Side-chain edits in an antibody Fv modelled against a Smittium megazygosporum GSKIP domain-containing protein

Target: MQDLNEELENSLKDHSYGILGYRILQSDKESSPRAYVDLLEGVTLLLQISIRGYNTVEIESNGTDNAATGKIKVGSTYESLTALLRQNSGGFREKMYTELYSALEKVKNE

Starting Fv, heavy and light chains: VH: EVQLQQSGAELVRPGASVKLSCTASGFDITGSNIHWVKQRPEQGLEWIGRIYPKNGNTRYAPKFQDKATITADTSSNTAYLQLSSLTSEDTAVYYCTRLQRPFRNRRTYWGQGTTLTVSS VL: DIQMTQTTSSLSASLGDRVTISCRASQDIYNYLNWYQQKPDGTVKLLIYYASNLQSGVPSRFSGSGSGTDYSLTISNLEQEDIATYFCQQEYTEHLTFGGGTKVEIK

Folding the sequences together gives this model.
């Protein structure tokens, strides 16, 4: 039996290099764990995990226009947090490629 | 310029219902949650609930689940608070607000407040 | 529900004083604590977020501190314009809650 709370927390920890932060919600039932995720774009996602994958339930922008939130698709389900973040956060994509490039250069020089 | 403009003061009788409005200018409410807060004289601030206008999802404090109904009309960029079965305890100032989430250099906006008086 | 307690409902101080306002949460809120100022005319603005971060445009005489269940707002040099009621508010949970407020007056 899969522990979705543990999976959500571990996944968020693993992706912390590419986000500003996250907070696992305490007040909800455990059957559909949720978290707030602060993206580099100044957007906060309400994220939910289920046996079907990761879903963006809500989006909140710190800005005065909808440019950042208009690019993010509410309601879509992704097989992984990586897929969700790659699709919805350019800042995440840049951080991810930087991490991969740095890791490859380190191996190449050894 | 960003504003949350609230509807004018209301004087209503006990047992009636009232619908308060909160219109945003300078930003689109579909990009945020809109919250409602009650302030009785000398009692501080109470969170009533909030709506995510993009899909209509709401959440209420337990105290207000049978008292308040929060709605939004995205075409008019307006959120609403409906209060039912009014009593003297509903006499208060009601604020709509875009409350901050934790991220850097936040933007928070509060409406000017709407005074509701419930009197016979 | 997380209960937020400001035990001091009112305090008086002189111009130039250092004023400290306390707020206690009924459980650990992990620094998800904001401070708001409400002026006598009813206008509300954010002063401090995430316990200690000064909001843009807020004078540096305001500061926040604390962790766990105990938090404070400090005004290092009280000015006339600081006459207001100050509220703490937790956002650790989806059910937001406010402290009862502390009114600051000039002697």
């Amino acid at each position: 039996m899969q522990d979705l709370n543990e999976e959500l927390e571990n996944s968020l920890k693993d992706h912390s290099y590419g986000i500003l932060g996250y907070r696992i919600l305490q007040s909800d039932k455990e059957s559909s764990p949720r978290a707030y995720v602060d993206l580099l774009e100044g957007v906060t996602l309400l994220l939910q995990i289920s046996i079907r994958g990761y879903n963006t339930v809500e989006i909140e922008s710190n800005g005065t226009d909808n440019a950042a939130t208009g690019k993010i698709k509410v309601g879509s389900t992704y097989e992984s947090l990586t897929a969700l973040l790659r699709q919805n956060s350019g800042g995440f994509r840049e951080k991810m490629y930087t991490e991969l490039y740095s890791a490859l250069e380190k191996v190449k020089n050894e | 310029e960003v504003q949350l403009q609230q509807s004018g003061a209301e004087l209503v009788r006990p047992g009636a219902s009232v619908k308060l409005s909160c219109t945003a200018s300078g930003f689109d409410i579909t990009g945020s949650n809109i919250h409602w807060v009650k302030q009785r004289p000398e009692q501080g601030l109470e969170w009533i609930g909030r709506i995510y206008p993009k899909n209509g999802n709401t959440r209420y404090a337990p105290k207000f689940q049978d008292k308040a109904t929060i709605t939004a009309d995205t075409s008019s960029n307006t959120a609403y608070l409906q209060l039912s079965s009014l009593t003297s305890e509903d006499t208060a100032v009601y604020y709509c607000t875009r409350l901050q989430r934790p991220f850097r250099n936040r933007r928070t906006y509060w409406g000017q407040g709407t005074t509701l008086t419930v009197s016979s | 529900d997380i209960q937020m307690t400001q035990t001091t409902s009112s305090l008086s101080a002189s111009l130039g004083d250092r004023v400290t306002i306390s707020c206690r949460a009924s459980q650990d809120i992990y620094n998800y604590l904001n401070w708001y100022q409400q002026k006598p005319d009813g206008t509300v603005k954010l002063l401090i977020y995430y316990a200690s971060n000064l909001q843009s445009g807020v004078p540096s005489r305001f500061s926040g501190s604390g962790s766990g269940t105990d938090y404070s707002l400090t005004i290092s040099n009280l000015e006339q314009e600081d006459i207001a009621t100050y509220f703490c508010q937790q956002e650790y949970t989806e059910h937001l809650t406010f402290g009862g407020g502390t009114k600051v007056e000039i002697k």

The site consists mainly of target strands carrying R23, R34, Y36, D38, E58 and E60, together with loop residues L25, Q26 and N62 to T64. In the starting design, the heavy chain covers Y36, D38 and the stretch from E58 to T64, while the light chain meets R23, L25, Q26 and R34. Residues are numbered sequentially along each chain. Fv residues are labelled heavy or light, and unlabelled residues belong to the target.

All structures and effects on binding come from a structure prediction model, and none has been measured. Each variant is built from and compared with the parent, the best design up to that point.

(1) Heavy R106S shortens a CDR-H3 arginine that only grazes N62. The variant is scored as detrimental to predicted binding, and the parent stays. The model cannot place the variant with confidence. So faint a contact does not explain the loss, although the arginine may help shape the loop.

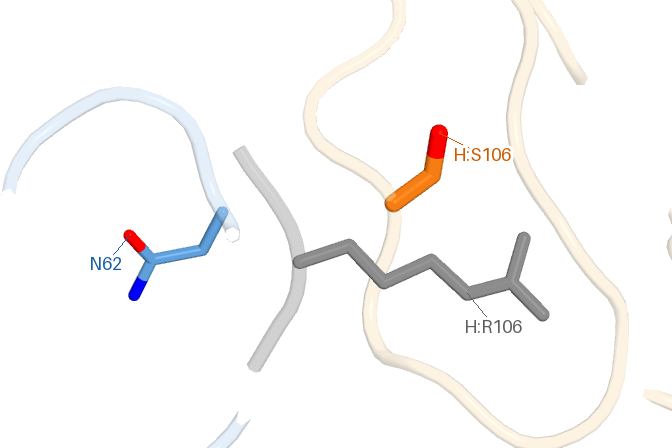
Heavy R106S beside target N62, with the old side chain in gray, the new one in orange and target residues in blue. Each close-up shows one of several predicted models, with close polar atoms joined by dashes; the text counts only contacts that most of the models share.

(2) Heavy Y52R is combined with heavy R106Y. The CDR-H2 tyrosine packs on E58 and hydrogen-bonds to the I59 backbone, while the arginine brushes N62. The computed outcome is strongly negative for binding, and neither edit is kept. No reliable pose emerges. A flexible, charged side chain may be a poor substitute for a flat ring lying against the strand, but either edit could be responsible.

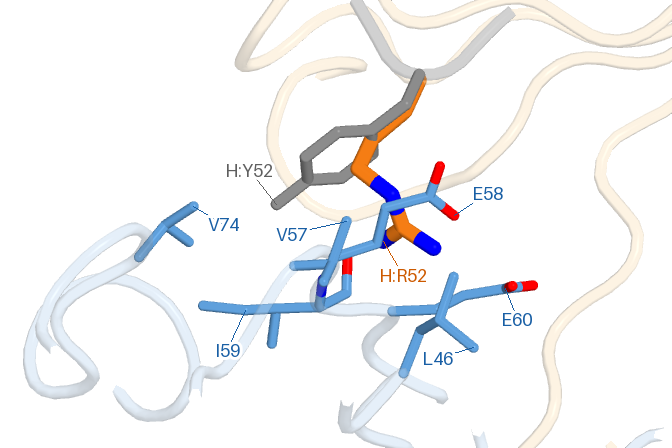
Heavy Y52R, laid onto the parent's pose, near target V57, E58, I59 and E60.

(3) Heavy Y52R is now paired with heavy R101V. Besides the tyrosine's contacts with E58 and I59, this affects a CDR-H3 arginine that packs on and hydrogen-bonds to Y36, forms a salt bridge with E60 and lies near the like-charged R23. By the model's reckoning, the variant binds more weakly than the parent, and it is dropped. Its placement is uncertain. Valine is short and has no polar side-chain group, so it may add to any cost of losing the ring.

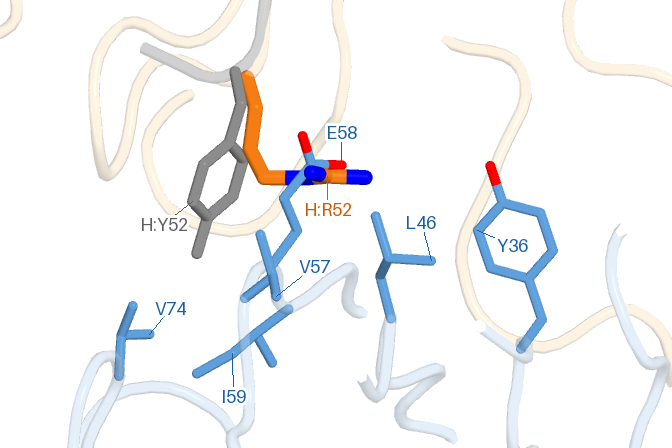
Heavy Y52R, superimposed on the parent's pose, with target Y36, E58 and I59 among the residues drawn.

(4) Heavy Y52K is made with heavy R59W. The first replaces the ring on E58, and the second a CDR-H2 arginine close to the like-charged R34. The predicted verdict is highly detrimental, so the parent is unchanged. No trustworthy arrangement is found. Any relief of repulsion is apparently outweighed by the loss of the tyrosine, the bulk of the tryptophan, or both.

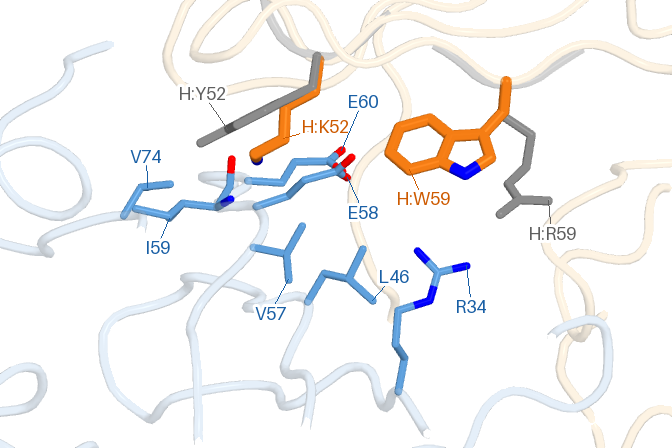
Heavy Y52K and heavy R59W, laid onto the parent's pose, near target R34, E58 and I59.

(5) Heavy R50Y accompanies heavy Y109L. Heavy R50, in CDR-H2, forms a salt bridge with E58, whereas heavy Y109, in CDR-H3, hardly reaches T64. Computed against the parent, the pair is negative for binding and is discarded. The pose is again unresolved. Removing the charge partner of E58 is the likelier cause, though the edits are not separated.

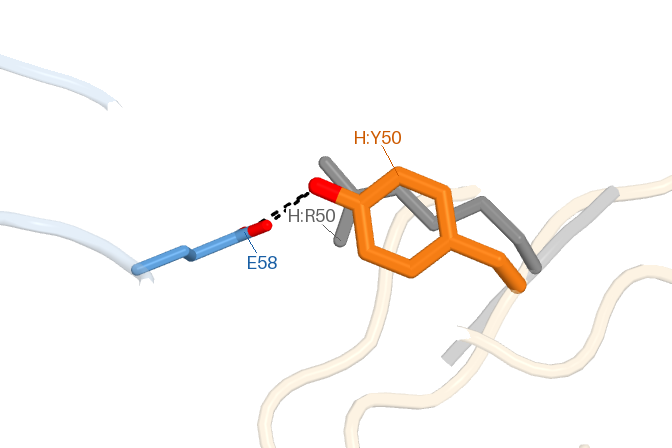
Heavy R50Y beside target E58.

(6) Heavy Y52N and heavy R101H alter the tyrosine on E58 and I59 and the arginine on Y36 and E60. The model expects a weaker binder, and the parent stands. It gives no dependable view of the new contacts. Every replacement of heavy Y52 so far has removed the ring and lost ground, which suggests that the ring matters, although each came with a second edit.

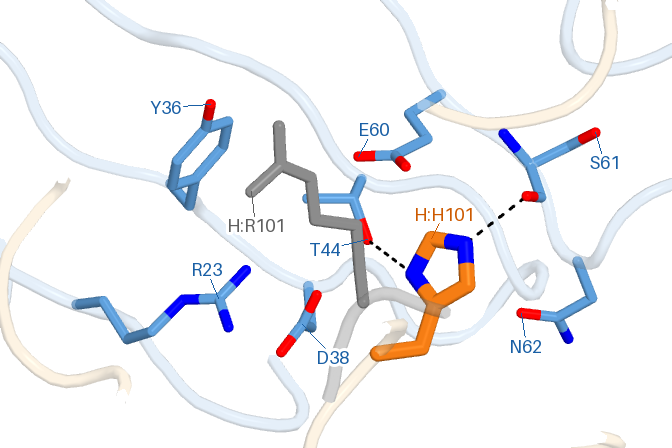
Heavy R101H among target R23, Y36, D38 and E60.

(7) Heavy R104T is combined with light Y92R. The CDR-H3 arginine only skims N62, and the CDR-L3 tyrosine packs on and hydrogen-bonds to Q26. The variant is scored as beneficial to predicted binding and becomes the parent. Heavy T104 lightly touches D38. Light R92 still packs on Q26, pairs with it backbone to backbone and hydrogen-bonds to the I24 backbone. Light Q27 gains a hydrogen bond to Q26 and light E91 a salt bridge with R23, while heavy K54 leaves V74. A closer fit of the light chain along R23 to Q26 may explain the gain, but neither edit can be credited alone.

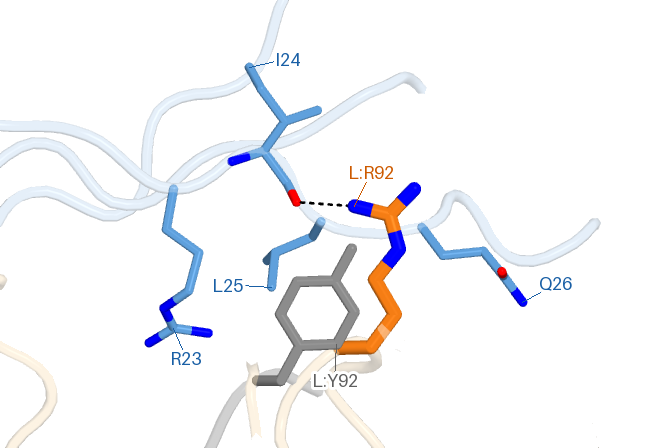
Light Y92R alongside target R23, I24, L25 and Q26.

(8) Heavy N105V changes a CDR-H3 residue that has no consistent target contact in the current parent. The computed effect on binding is negative, and asparagine is retained. The valine makes no lasting contact either, so the contacts offer no explanation. A branched side chain may restrict loop shapes that asparagine allows.

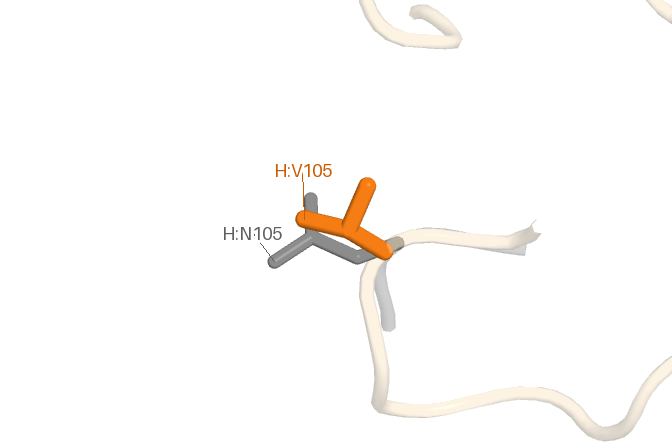
Heavy N105V, with no target residue near enough to be drawn.

(9) Heavy P102S replaces a CDR-H3 proline that packs on N62. By the model's reckoning, this is a stronger binder, and it is the new parent. The serine keeps the packing and adds a hydrogen bond to N62. Heavy F103 now packs on R23 and heavy T104 on L20, while heavy N33 loses its packing and a backbone hydrogen bond with E60. The hydroxyl probably suits this polar patch, and a freer backbone may let the loop settle against the target.

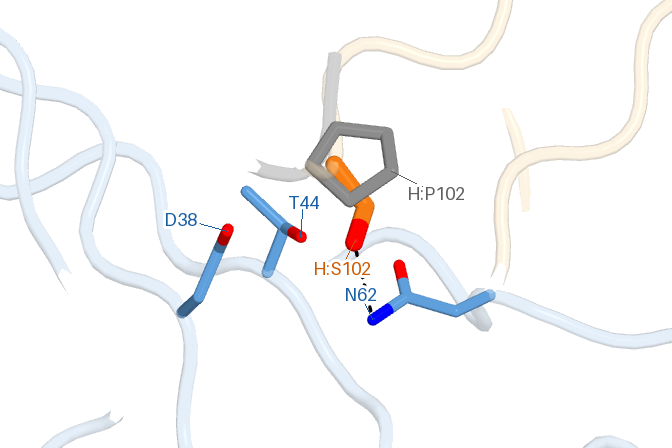
Heavy P102S near target D38, T44 and N62.

(10) Heavy R101H is tested alone. The arginine now packs on and hydrogen-bonds to both R23 and Y36, the bond to R23 using backbone, and the two arginines' charges lie close. The predicted verdict is inconsequential, so the parent is kept. Histidine packs on R23, Y36 and E60 and hydrogen-bonds to E60, while heavy R50 comes near the like-charged R34. Lost and gained interactions seem to balance. This tolerance points to heavy Y52N as the likelier problem in variant 6, although the parent differed there.

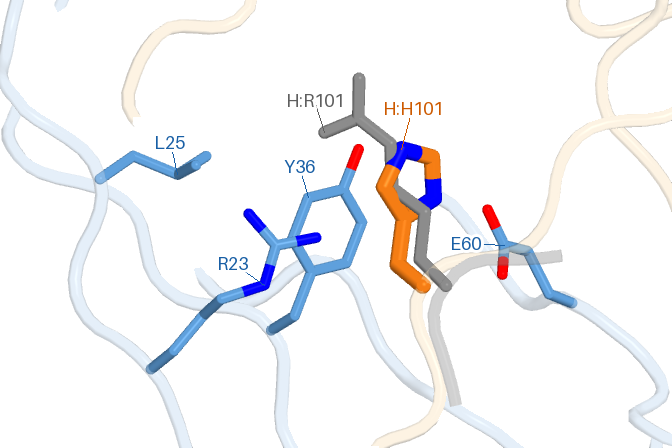
Heavy R101H with target R23, L25, Y36 and E60.

(11) Heavy F27W and heavy L99F enlarge a CDR-H1 residue that packs on T64 and a CDR-H3 residue that just reaches E60. The computed outcome is essentially flat for binding, and neither is carried forward. Both new side chains repeat the old contacts, and heavy N33 regains packing on E60. The extra bulk appears to find little more surface to cover.

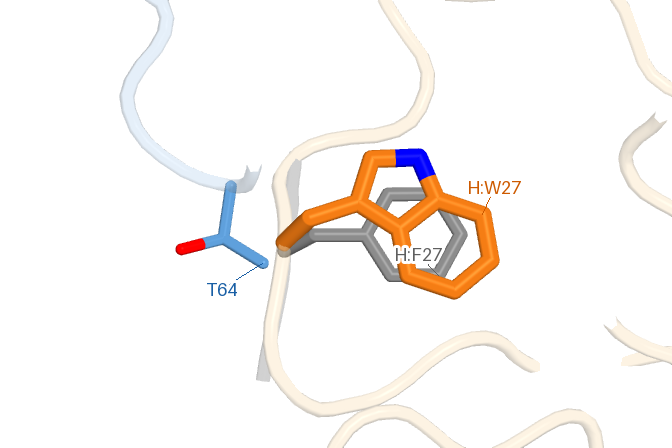
Heavy F27W beside target T64.

(12) Heavy D28I and heavy N33D both lie in CDR-H1. The aspartate makes glancing contact with T64 and N66, and the asparagine hydrogen-bonds to E58 and E60. The model predicts weaker binding, and the variant is set aside. Heavy I28 only grazes T64, and heavy D33 puts a negative charge next to E60. Heavy N55, N57 and R101 pick up E58, but heavy R50 loses its salt bridge to it, and hydrogen bonds from heavy T30 to N66 and heavy R98 to G63 disappear. Repulsion at the glutamates is a plausible cause, though heavy D28I may contribute.

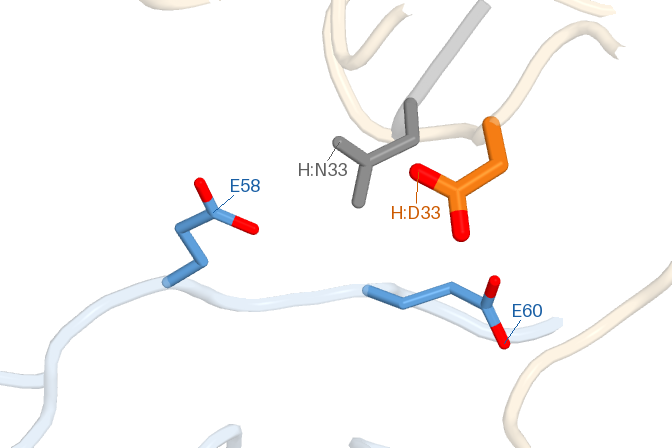
Heavy N33D facing target E58 and E60.

(13) Heavy R59N is paired with light Y32R. The arginine sits near R34 and, in this parent, forms a salt bridge with target D28, while the CDR-L1 tyrosine packs on R23. The variant is scored as making little difference to predicted binding and is not adopted. Heavy N59 has no stable contact, so attraction and repulsion vanish together and may cancel. Light R32 still packs on R23, joined by light Y50. Heavy R101 and R106 no longer crowd the charge of R23, but heavy T104 loses L20.

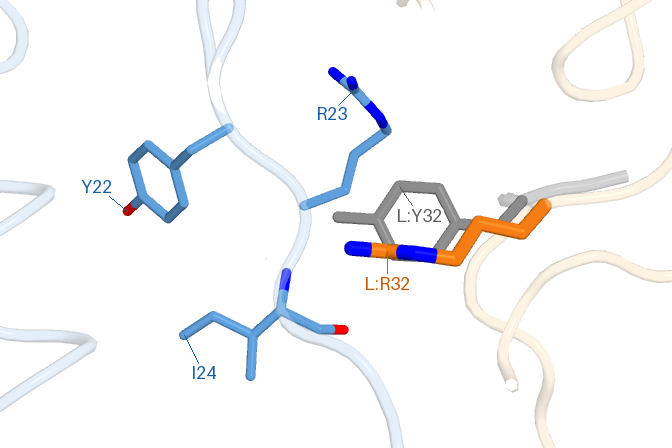
Light Y32R next to target Y22, R23 and I24.

(14) Heavy N33Y is made with light R92T. The asparagine hydrogen-bonds to E58 and E60, and the arginine holds the I24 backbone and Q26. The computed outcome is positive for binding, and both edits enter the parent. Heavy Y33 packs across Y36, E58 and E60 and hydrogen-bonds to E58. Light T92 gives up I24 but keeps the packing and backbone pairing with Q26, so these do not require arginine. Heavy N57 gains E58, heavy Q100 packs on E60 and light Y30 on Q26. The heavy R59 bridge to target D28, heavy T104 packing on L20 and the light Q27 bond to Q26 are lost. A neutral ring that covers the glutamates and still donates a hydrogen bond is a plausible source of the gain, though it is not isolated.

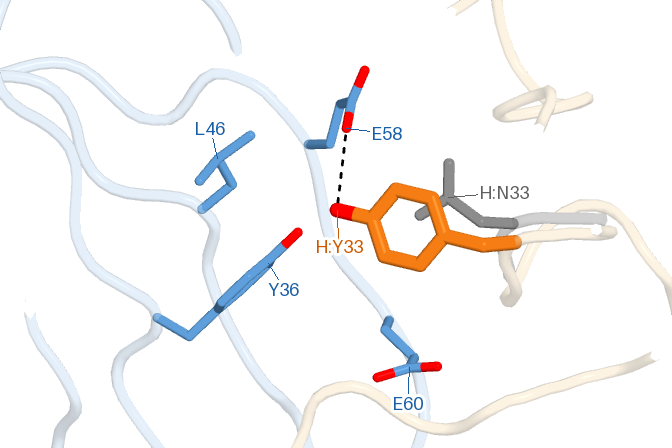
Heavy N33Y among target Y36, L46, E58 and E60.

(15) Heavy Y52F removes the hydroxyl from a ring that packs on E58 and I59 and hydrogen-bonds to the I59 backbone. By the model's reckoning, the variant binds about as well as the parent, which is retained. Phenylalanine keeps the packing without the hydrogen bond. Elsewhere, heavy D28 bonds to T64 and N66 and heavy N55 to E58, while heavy T30 loses N66 and heavy Q100 its packing on N62. Together with the earlier replacements, this suggests that the ring matters more than its hydroxyl.

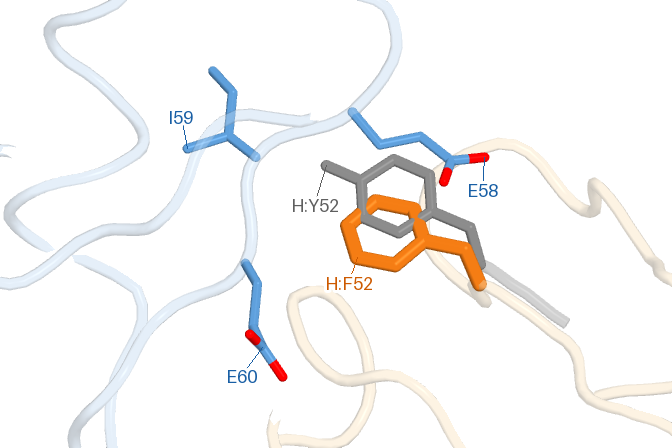
Heavy Y52F against target E58, I59 and E60.

The best design overall is variant 14, which differs from the start by heavy N33Y, P102S and R104T and light Y92T. It has a confidently modelled interface and is predicted to bind far better than the starting Fv.

Final Fv: VH: EVQLQQSGAELVRPGASVKLSCTASGFDITGSYIHWVKQRPEQGLEWIGRIYPKNGNTRYAPKFQDKATITADTSSNTAYLQLSSLTSEDTAVYYCTRLQRSFTNRRTYWGQGTTLTVSS VL: DIQMTQTTSSLSASLGDRVTISCRASQDIYNYLNWYQQKPDGTVKLLIYYASNLQSGVPSRFSGSGSGTDYSLTISNLEQEDIATYFCQQETTEHLTFGGGTKVEIK

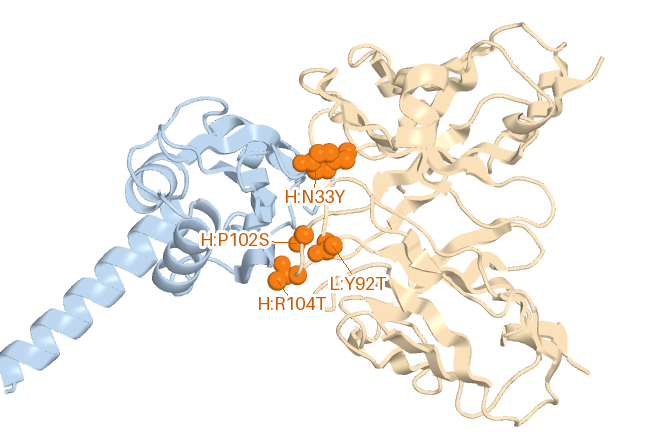
The final complex, with the target in pale blue, the Fv in pale orange and side chains that differ from the start as orange spheres.

Against this target, the predictions favor surrounding E58 and E60 with aromatic rings and hydrogen-bond donors: tyrosine at heavy 33, tyrosine or phenylalanine at heavy 52, and arginine at heavy 50 to pair with E58. In CDR-H3, heavy R98 and Q100 hold the backbone from S61 to G63, and heavy 101 accepts arginine or histidine against Y36. Small hydroxyl-bearing residues suit heavy 102 and 104, both of which hydrogen-bond to D38 in the final model. On the light chain, the favored arrangement has light E91 and E94 countering R23 and R34, with threonine or arginine at light 92 pairing through its backbone with Q26.

The predictions argue against serine at heavy 106 and valine at heavy 105, for reasons the contacts leave open. On the weaker evidence of paired edits, they also disfavor a non-aromatic residue at heavy 52, an acid at heavy 33 and the loss of heavy R50. Added bulk at heavy 27 and 99 brings no predicted benefit.